Side-chain swaps in a nanobody against a DUF2358 protein

The target was a DUF2358 domain-containing protein from Cyanobacteriota.

Target sequence: MDILEQIRLDYERFPYDQSYHLYAEDVYFKDPLNQFRGVDRYRRMISFISHWFKDVDLQLHGIDYSSPSQIDTRWTLSWIAPVPWQPRMRIPGRSELGLGDDGKVISHIDYWDCSRLSVLKQLFAWRA

Starting nanobody, numbered sequentially along the chain: EVQLVESGGGLVQAGGSLRLSCVASGITLSNRLLAWYRQPPGNERDWVATIQPNGTGYADSVKGRFTVSRDNAKNTLYLQMNSLEPEDTATYYCWDSANDIWGQGTLVTVSS

This is the structural model for those sequences.
Amino acid sequence: MDILEQIRLDYERFPYDQSYHLYAEDVYFKDPLNQFRGVDRYRRMISFISHWFKDVDLQLHGIDYSSPSQIDTRWTLSWIAPVPWQPRMRIPGRSELGLGDDGKVISHIDYWDCSRLSVLKQLFAWRA
Amino acid sequence: EVQLVESGGGLVQAGGSLRLSCVASGITLSNRLLAWYRQPPGNERDWVATIQPNGTGYADSVKGRFTVSRDNAKNTLYLQMNSLEPEDTATYYCWDSANDIWGQGTLVTVSS
């Protein structure tokens, strides 16, 4: 199965049954809140999301190669936060997936189309 | 030593087809990220297509018309070019990501 189709399926079923075999063991991950190396650490982040976030929806808007060794996605992530007042969180964003010489994902960088402060305000916003 | 040699270029009428070949020596092409690029006259080198173990990718300008493939037994990378347009006129190069090695190029000229 082509890597673009595998990633489409991963977004559709996020956070479950992700295609970790596409990732290099030492993949670099970065988003506005996190930076680390290792597919095992990446798995643990996804597992945390699956256990604590409710009604998770990762909506894929587009996916394609942007260069010979990079795949870009555009998406919107939403979920219910695990705090007593249960706010509905929403982050529109994009990802850059860098491919190594063997075609494994060696870097995964998320960019948010909103600020970290905006996300924090959502967590505590009374009436959105 | 690693070498890539392109062939299959030539003159073709608009709407025609060509298949380019890139034969490798000194490396095995299987399980590698490989690409085709092209350089139109007087312009910079542009990415055309990528093949890697987990799939293929194409520049928007060639989607549906060009197909990249690999024959591991012949250690050869191919670019099948269909529905050629004058804008496809360029010198075509193959590229091996791991060694950052280019071939010498093969000229494709598409006449209207």
């Amino acid at each position: 199965m082509d890597i673009l189709e595998q990633i489409r399926l991963d977004y559709e079923r996020f956070p479950y049954d992700q295609s970790y075999h596409l990732y290099a063991e030492d993949v670099y991950f970065k988003d506005p809140l996190n930076q680390f190396r290792g597919v095992d650490r990446y798995r643990r982040m996804i597992s945390f999301i699956s256990h604590w976030f409710k009604d998770v929806d990762l909506q894929l808007h587009g996916i394609d190669y942007s260069s010979p060794s990079q795949i870009d996605t555009r998406w919107t992530l939403s979920w219910i936060a695990p705090v007593p007042w249960q706010p509905r969180m929403r982050i529109p964003g994009r990802s850059e997936l860098g491919l190594g010489d063997d075609g494994k994902v060696i870097s995964h960088i998320d960019y948010w189309d909103c600020s970290r402060l905006s996300v924090l305000k959502q967590l505590f916003a009374w009436r959105a | 030593e690693v070498q890539l040699v392109e062939s299959g270029g030539g003159l073709v009428q608009a709407g025609g087809s060509l298949r380019l070949s890139c034969v490798a020596s000194g490396i095995t092409l299987s399980n590698r990220l490989l690409a085709w690029y092209r350089q139109p006259p007087g312009n910079e080198r542009d990415w055309v297509a990528t093949i890697q173990p987990n799939g293929t990718g194409y520049a928007d300008s060639v989607k549906g018309r060009f197909t990249v493939s690999r024959d591991n037994a012949k250690n050869t990378l191919y670019l099948q070019m269909n529905s050629l347009e004058p804008e496809d006129t360029a010198t075509y190069y193959c590229w091996d990501s791991a060694n950052d090695i280019w071939g010498q190029g093969t000229l494709v000229t598409v006449s209207s």

All structures and effects on binding were predicted by computation, and none was measured.

Trial 1 put glycine in place of Asn31 in the binder's CDR1 and lysine in place of Ala98 in CDR3. Asn31 had only grazed target Asp101 and Asp102, while Ala98 had rested against Asp101. Predicted affinity after the swaps stood above that of the starting nanobody, and both entered the working design. Lys98 kept the contact, and its charge may have suited this acidic loop, although neither swap was tested alone. Binder Gln52 and Asn54 gained packing against target Leu99 and Leu22, respectively, while hydrogen bonds to target Gly103 and Asp101 were lost.

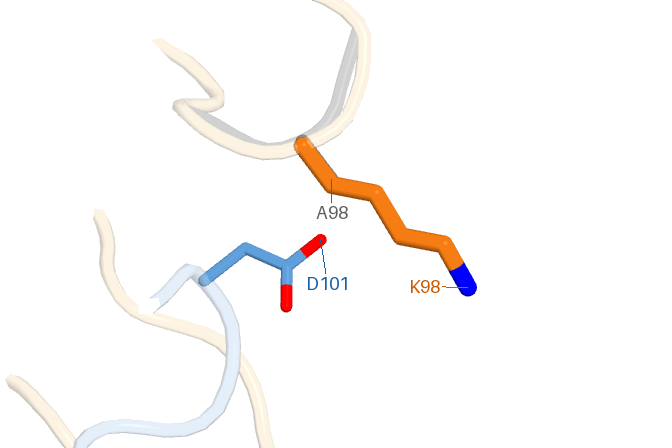
Lysine (orange) in place of Ala98 (gray), with target Asp101 (blue). Throughout, dashed lines are the polar contacts of just the one model drawn; the description keeps to bonds found in a majority of the models.

Trial 2 put valine in place of Arg32, a CDR1 residue in marginal contact with target Asp101. The variant, modelled in complex with the target, was seemingly a much weaker binder. Valine was equally peripheral, but the new packing against target Leu99 and Leu22 disappeared. Losing a positive charge near the acidic loop may also have mattered.

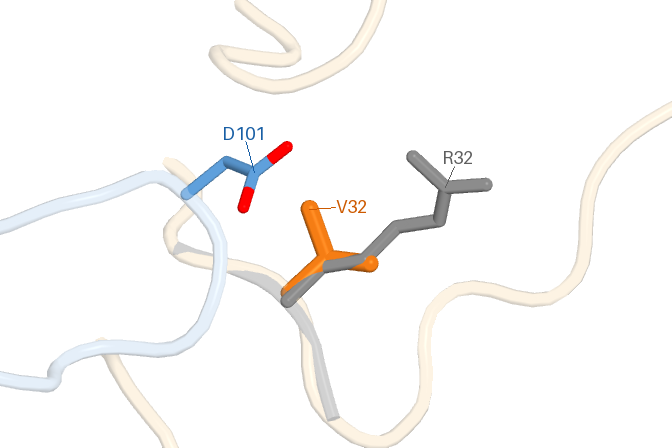
Valine in place of Arg32, with target Asp101.

Trial 3 put serine in place of Gly55 in CDR2, which had brushed target Asp2, Ile3 and Tyr65. As a result, predicted affinity fell sharply. The nanobody could not be placed reliably on the target, perhaps because a side chain crowded the site or distorted the loop.

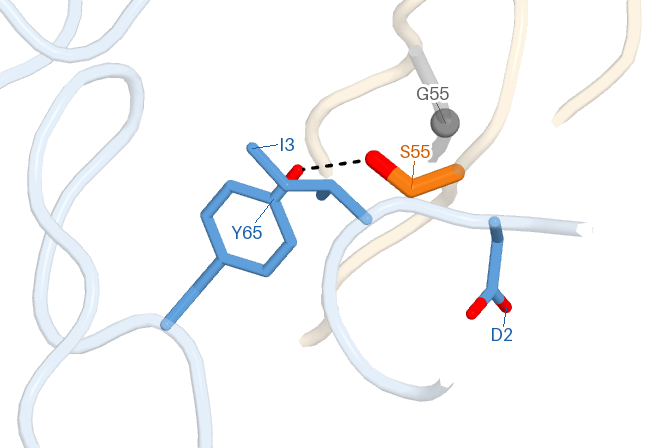
Serine in place of Gly55, with target Asp2, Ile3 and Tyr65.

Trial 4 put alanine in place of the same lightly engaged Gly55. Predicted affinity after this swap stood far below that of the working design. The binding geometry was again uncertain, suggesting that even a methyl group was too much here.

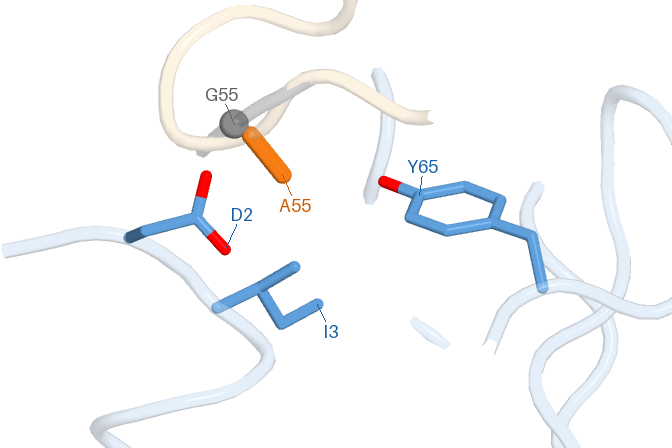
Alanine in place of Gly55, overlaid on the earlier design's pose, with target Asp2, Ile3 and Tyr65.

Trial 5 put lysine in place of Ser97 in CDR3, which by then scarcely reached target Asp101. The modelled variant was seemingly a stronger binder and became the working design. Lys97 formed a salt bridge with target Asp101 and lay against Ser69 and Gly100, so both its charge and its length probably helped. Binder Trp95 also met target Pro68, while binder Leu33 lost its packing against Asp101.

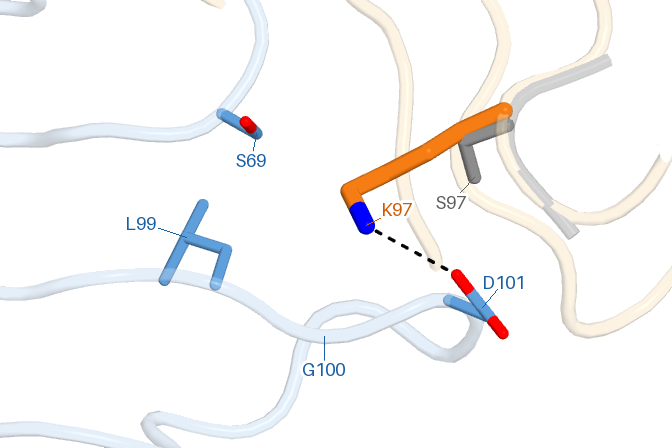
Lysine in place of Ser97, with target Ser69, Leu99, Gly100 and Asp101.

Trial 6 put asparagine in place of Gln52 and isoleucine in place of Thr56, both in CDR2. Gln52 had hydrogen-bonded to target Tyr65 and touched Gly103, and the Thr56 backbone had bonded to target Asp2. Predicted affinity held, and neither swap was kept. The replacements preserved those contacts. Extra packing around target Pro68 and a restored hydrogen bond from binder Asn54 to target Gly103 brought no evident benefit.

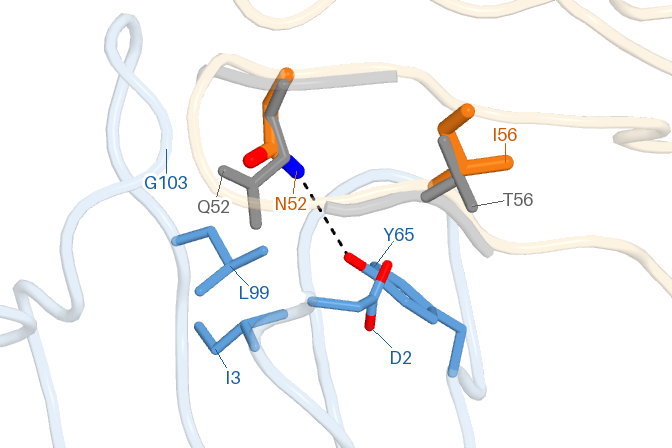
Asparagine in place of Gln52 and isoleucine in place of Thr56, with target Asp2, Ile3, Tyr65, Leu99 and Gly103.

Trial 7 put valine in place of Thr56, the binder's partner for target Asp2. Computed affinity stood about level with that of the working design, which retained threonine. The hydrogen bond survived, presumably because it relied on the backbone and needed no hydroxyl.

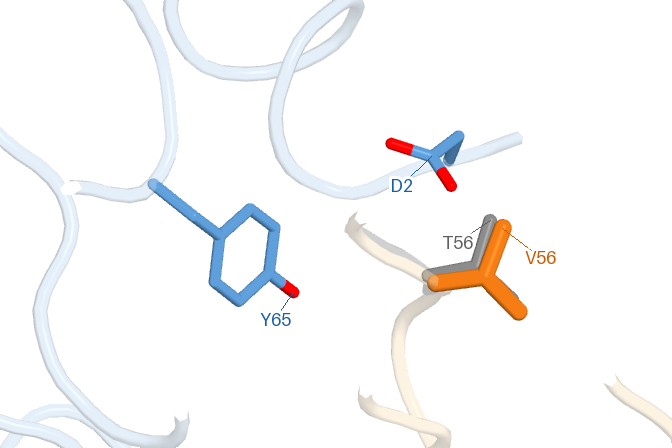
Valine in place of Thr56, with target Asp2 and Tyr65.

Trial 8 put alanine in place of Gly57, a CDR2 residue that had skimmed target Tyr65. Modelled with the target, the variant appeared to bind far more weakly. No dependable arrangement of the complex emerged. Glycine's small size or backbone freedom may have been needed beside the tyrosine.

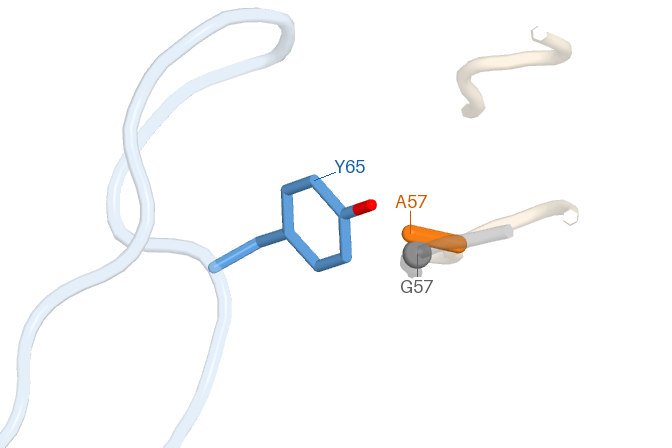
Alanine in place of Gly57, with target Tyr65.

Trial 9 put serine in place of Pro53 in CDR2, which had leaned on target Asp102. As a result, expected affinity decreased steeply. Serine hydrogen-bonded to that aspartate's backbone, which apparently could not make up for the packing or rigidity of the proline ring.

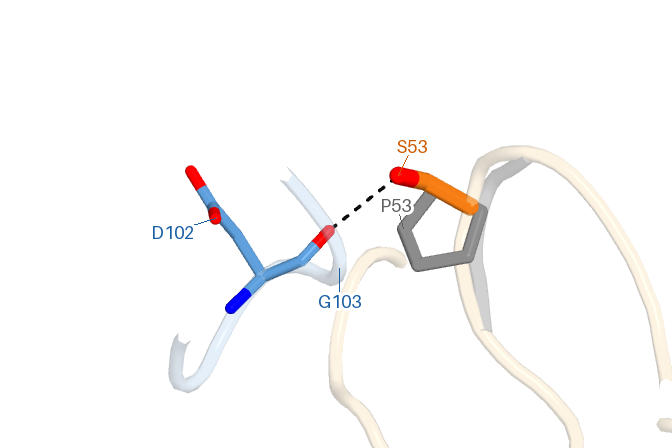
Serine in place of Pro53, with target Asp102 and Gly103.

Trial 10 combined phenylalanine in place of Leu33 with alanine in place of Gly55. In CDR1, Leu33 had packed against target Ser69 and Leu99 and shared a backbone hydrogen bond with Asp101, whereas Gly55 had made only glancing contacts. Predicted affinity stood far below that of the working design, and no reliable pose was found. The alanine had done as much alone, so the effect of phenylalanine remained unknown.

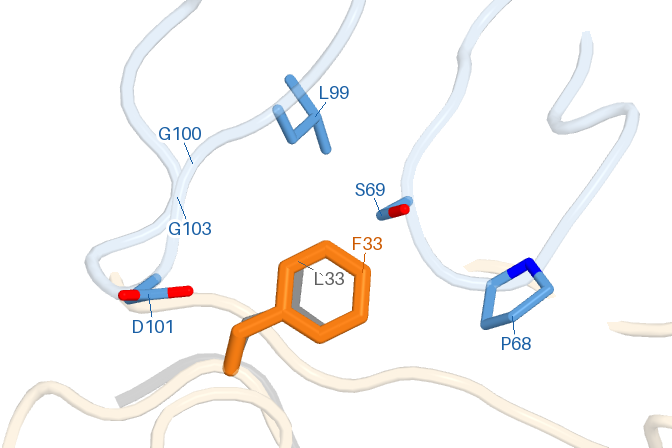
Phenylalanine in place of Leu33, overlaid on the earlier design's pose, with target residues including Ser69, Leu99 and Asp101.

Trial 11 put leucine in place of Pro53, the binder residue resting on target Asp102. The modelled variant was seemingly a much weaker binder. Leucine hardly reached the aspartate, and binder Thr50 lost contact with target Tyr65. Since neither a polar nor a hydrophobic replacement served, proline probably helped set the loop's shape.

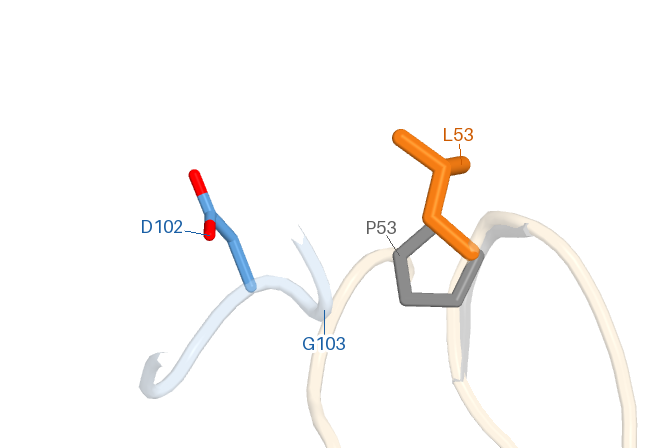
Leucine in place of Pro53, with target Asp102 and Gly103.

Trial 12 put histidine in place of Gln52, which had bonded to target Tyr65 and touched Gly103. As a result, predicted affinity increased, and the swap joined the working design. His52 kept both contacts and also packed against target Ile3 and Leu99, suggesting that its ring filled this hydrophobic patch better. Binder Asn54 regained its hydrogen bond to target Gly103, while binder Thr50 parted from Tyr65.

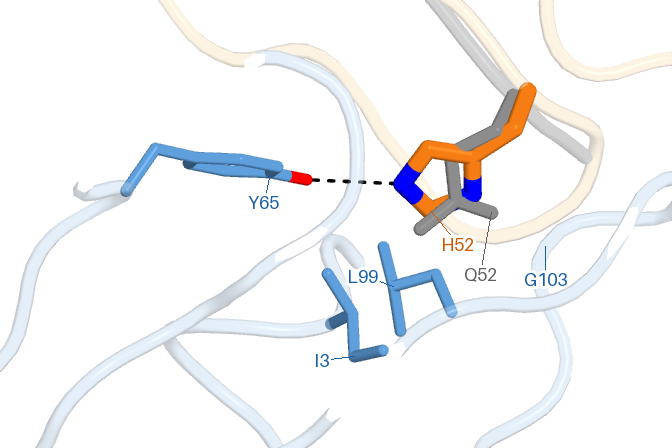
Histidine in place of Gln52, with target Ile3, Tyr65, Leu99 and Gly103.

Trial 13 put lysine in place of Gly31, at the fringe of target Asp101 and Asp102. Predicted affinity stood roughly level with that of the working design, and glycine stayed. The lysine formed no salt bridge, probably lying too far out for its charge to help.

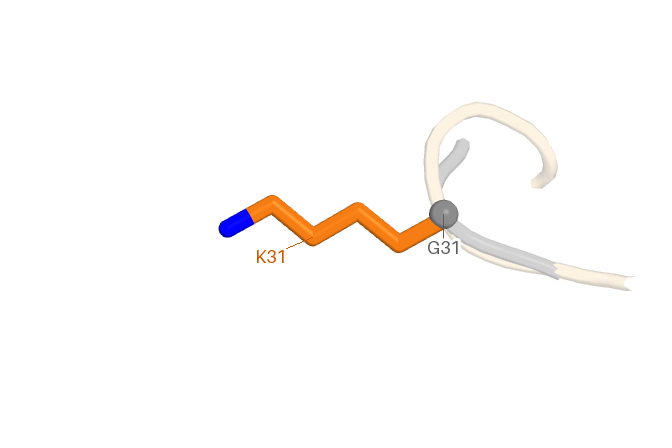
Lysine in place of Gly31, with no target residue near enough to draw.

Trial 14 put valine in place of Leu33 and proline in place of Thr56, whose backbones had bonded to target Asp101 and Asp2, respectively. The variant, modelled in complex, seemed a far weaker binder, and its placement was uncertain. Valine may have fallen short of target Ser69 and Leu99, or proline, which lacks an amide hydrogen, may have disrupted the bond to Asp2. The two effects could not be separated.

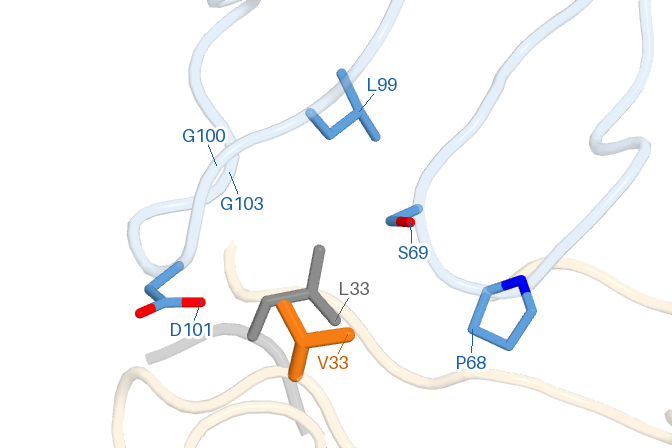
Valine in place of Leu33, with target residues including Ser69, Leu99 and Asp101.

Trial 15 put isoleucine in place of His52, which had contacted target Ile3, Leu99 and Gly103 and bonded to Tyr65. Expected affinity held, and histidine was retained. Isoleucine kept the packing without the hydrogen bond, suggesting that filling the patch mattered more. Binder Thr50 regained contact with target Tyr65, while binder Pro53 and Asn54 lost packing.

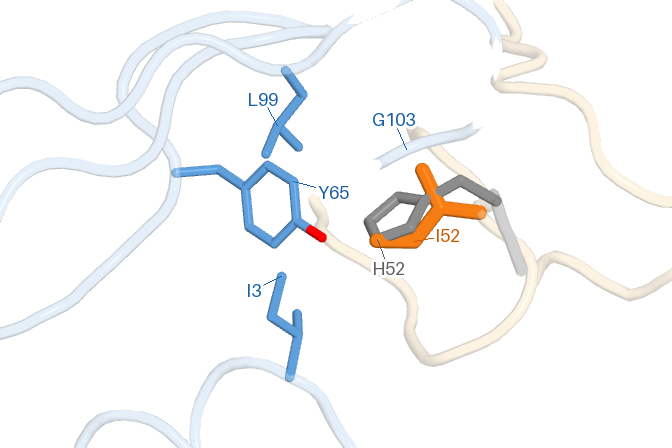
Isoleucine in place of His52, with target Ile3, Tyr65, Leu99 and Gly103.

Trial 16 put aspartate in place of Leu33, which had sat against target Ser69 and Leu99 and bonded to Asp101. Predicted affinity after this swap stood far below that of the working design. No trustworthy pose emerged, plausibly because the swap removed hydrophobic packing and brought a negative charge beside the acidic loop.

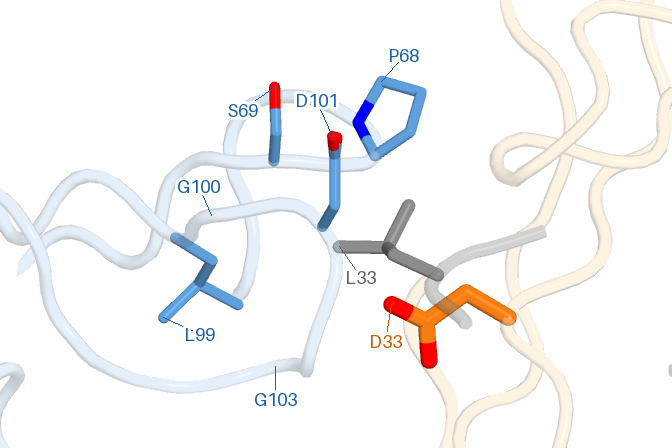
Aspartate in place of Leu33, with target residues including Ser69, Leu99 and Asp101.

The best design came from trial 12 and carried Gly31, His52, Lys97 and Lys98. Its interface was modelled with confidence, and it was predicted to bind far better than the starting nanobody.

Final sequence: EVQLVESGGGLVQAGGSLRLSCVASGITLSGRLLAWYRQPPGNERDWVATIHPNGTGYADSVKGRFTVSRDNAKNTLYLQMNSLEPEDTATYYCWDKKNDIWGQGTLVTVSS

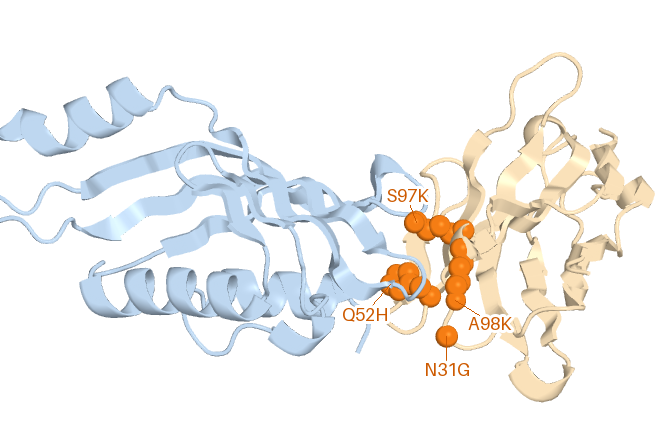
The final complex, with the target pale blue, the binder pale orange and the changed side chains as orange spheres.

Overall, the predictions favored a long, positive side chain at binder position 97, within reach of target Asp101, and histidine or isoleucine at position 52 to cover target Ile3 and Leu99. They also favored keeping binder Arg32, Leu33, Pro53, Gly55 and Gly57, whereas position 31 was tolerant and position 56 accepted valine or isoleucine. Other interface residues went untested: binder Tyr37, Trp47, Thr50 and Trp95 surrounded target Pro68, binder Asn54 bonded to target Ile3 and Gly103, and binder Lys63 paired with target Asp64. The models argued against adding side chains at positions 55 and 57, replacing the CDR2 proline, or putting a negative charge at position 33 beside the target's acidic loop.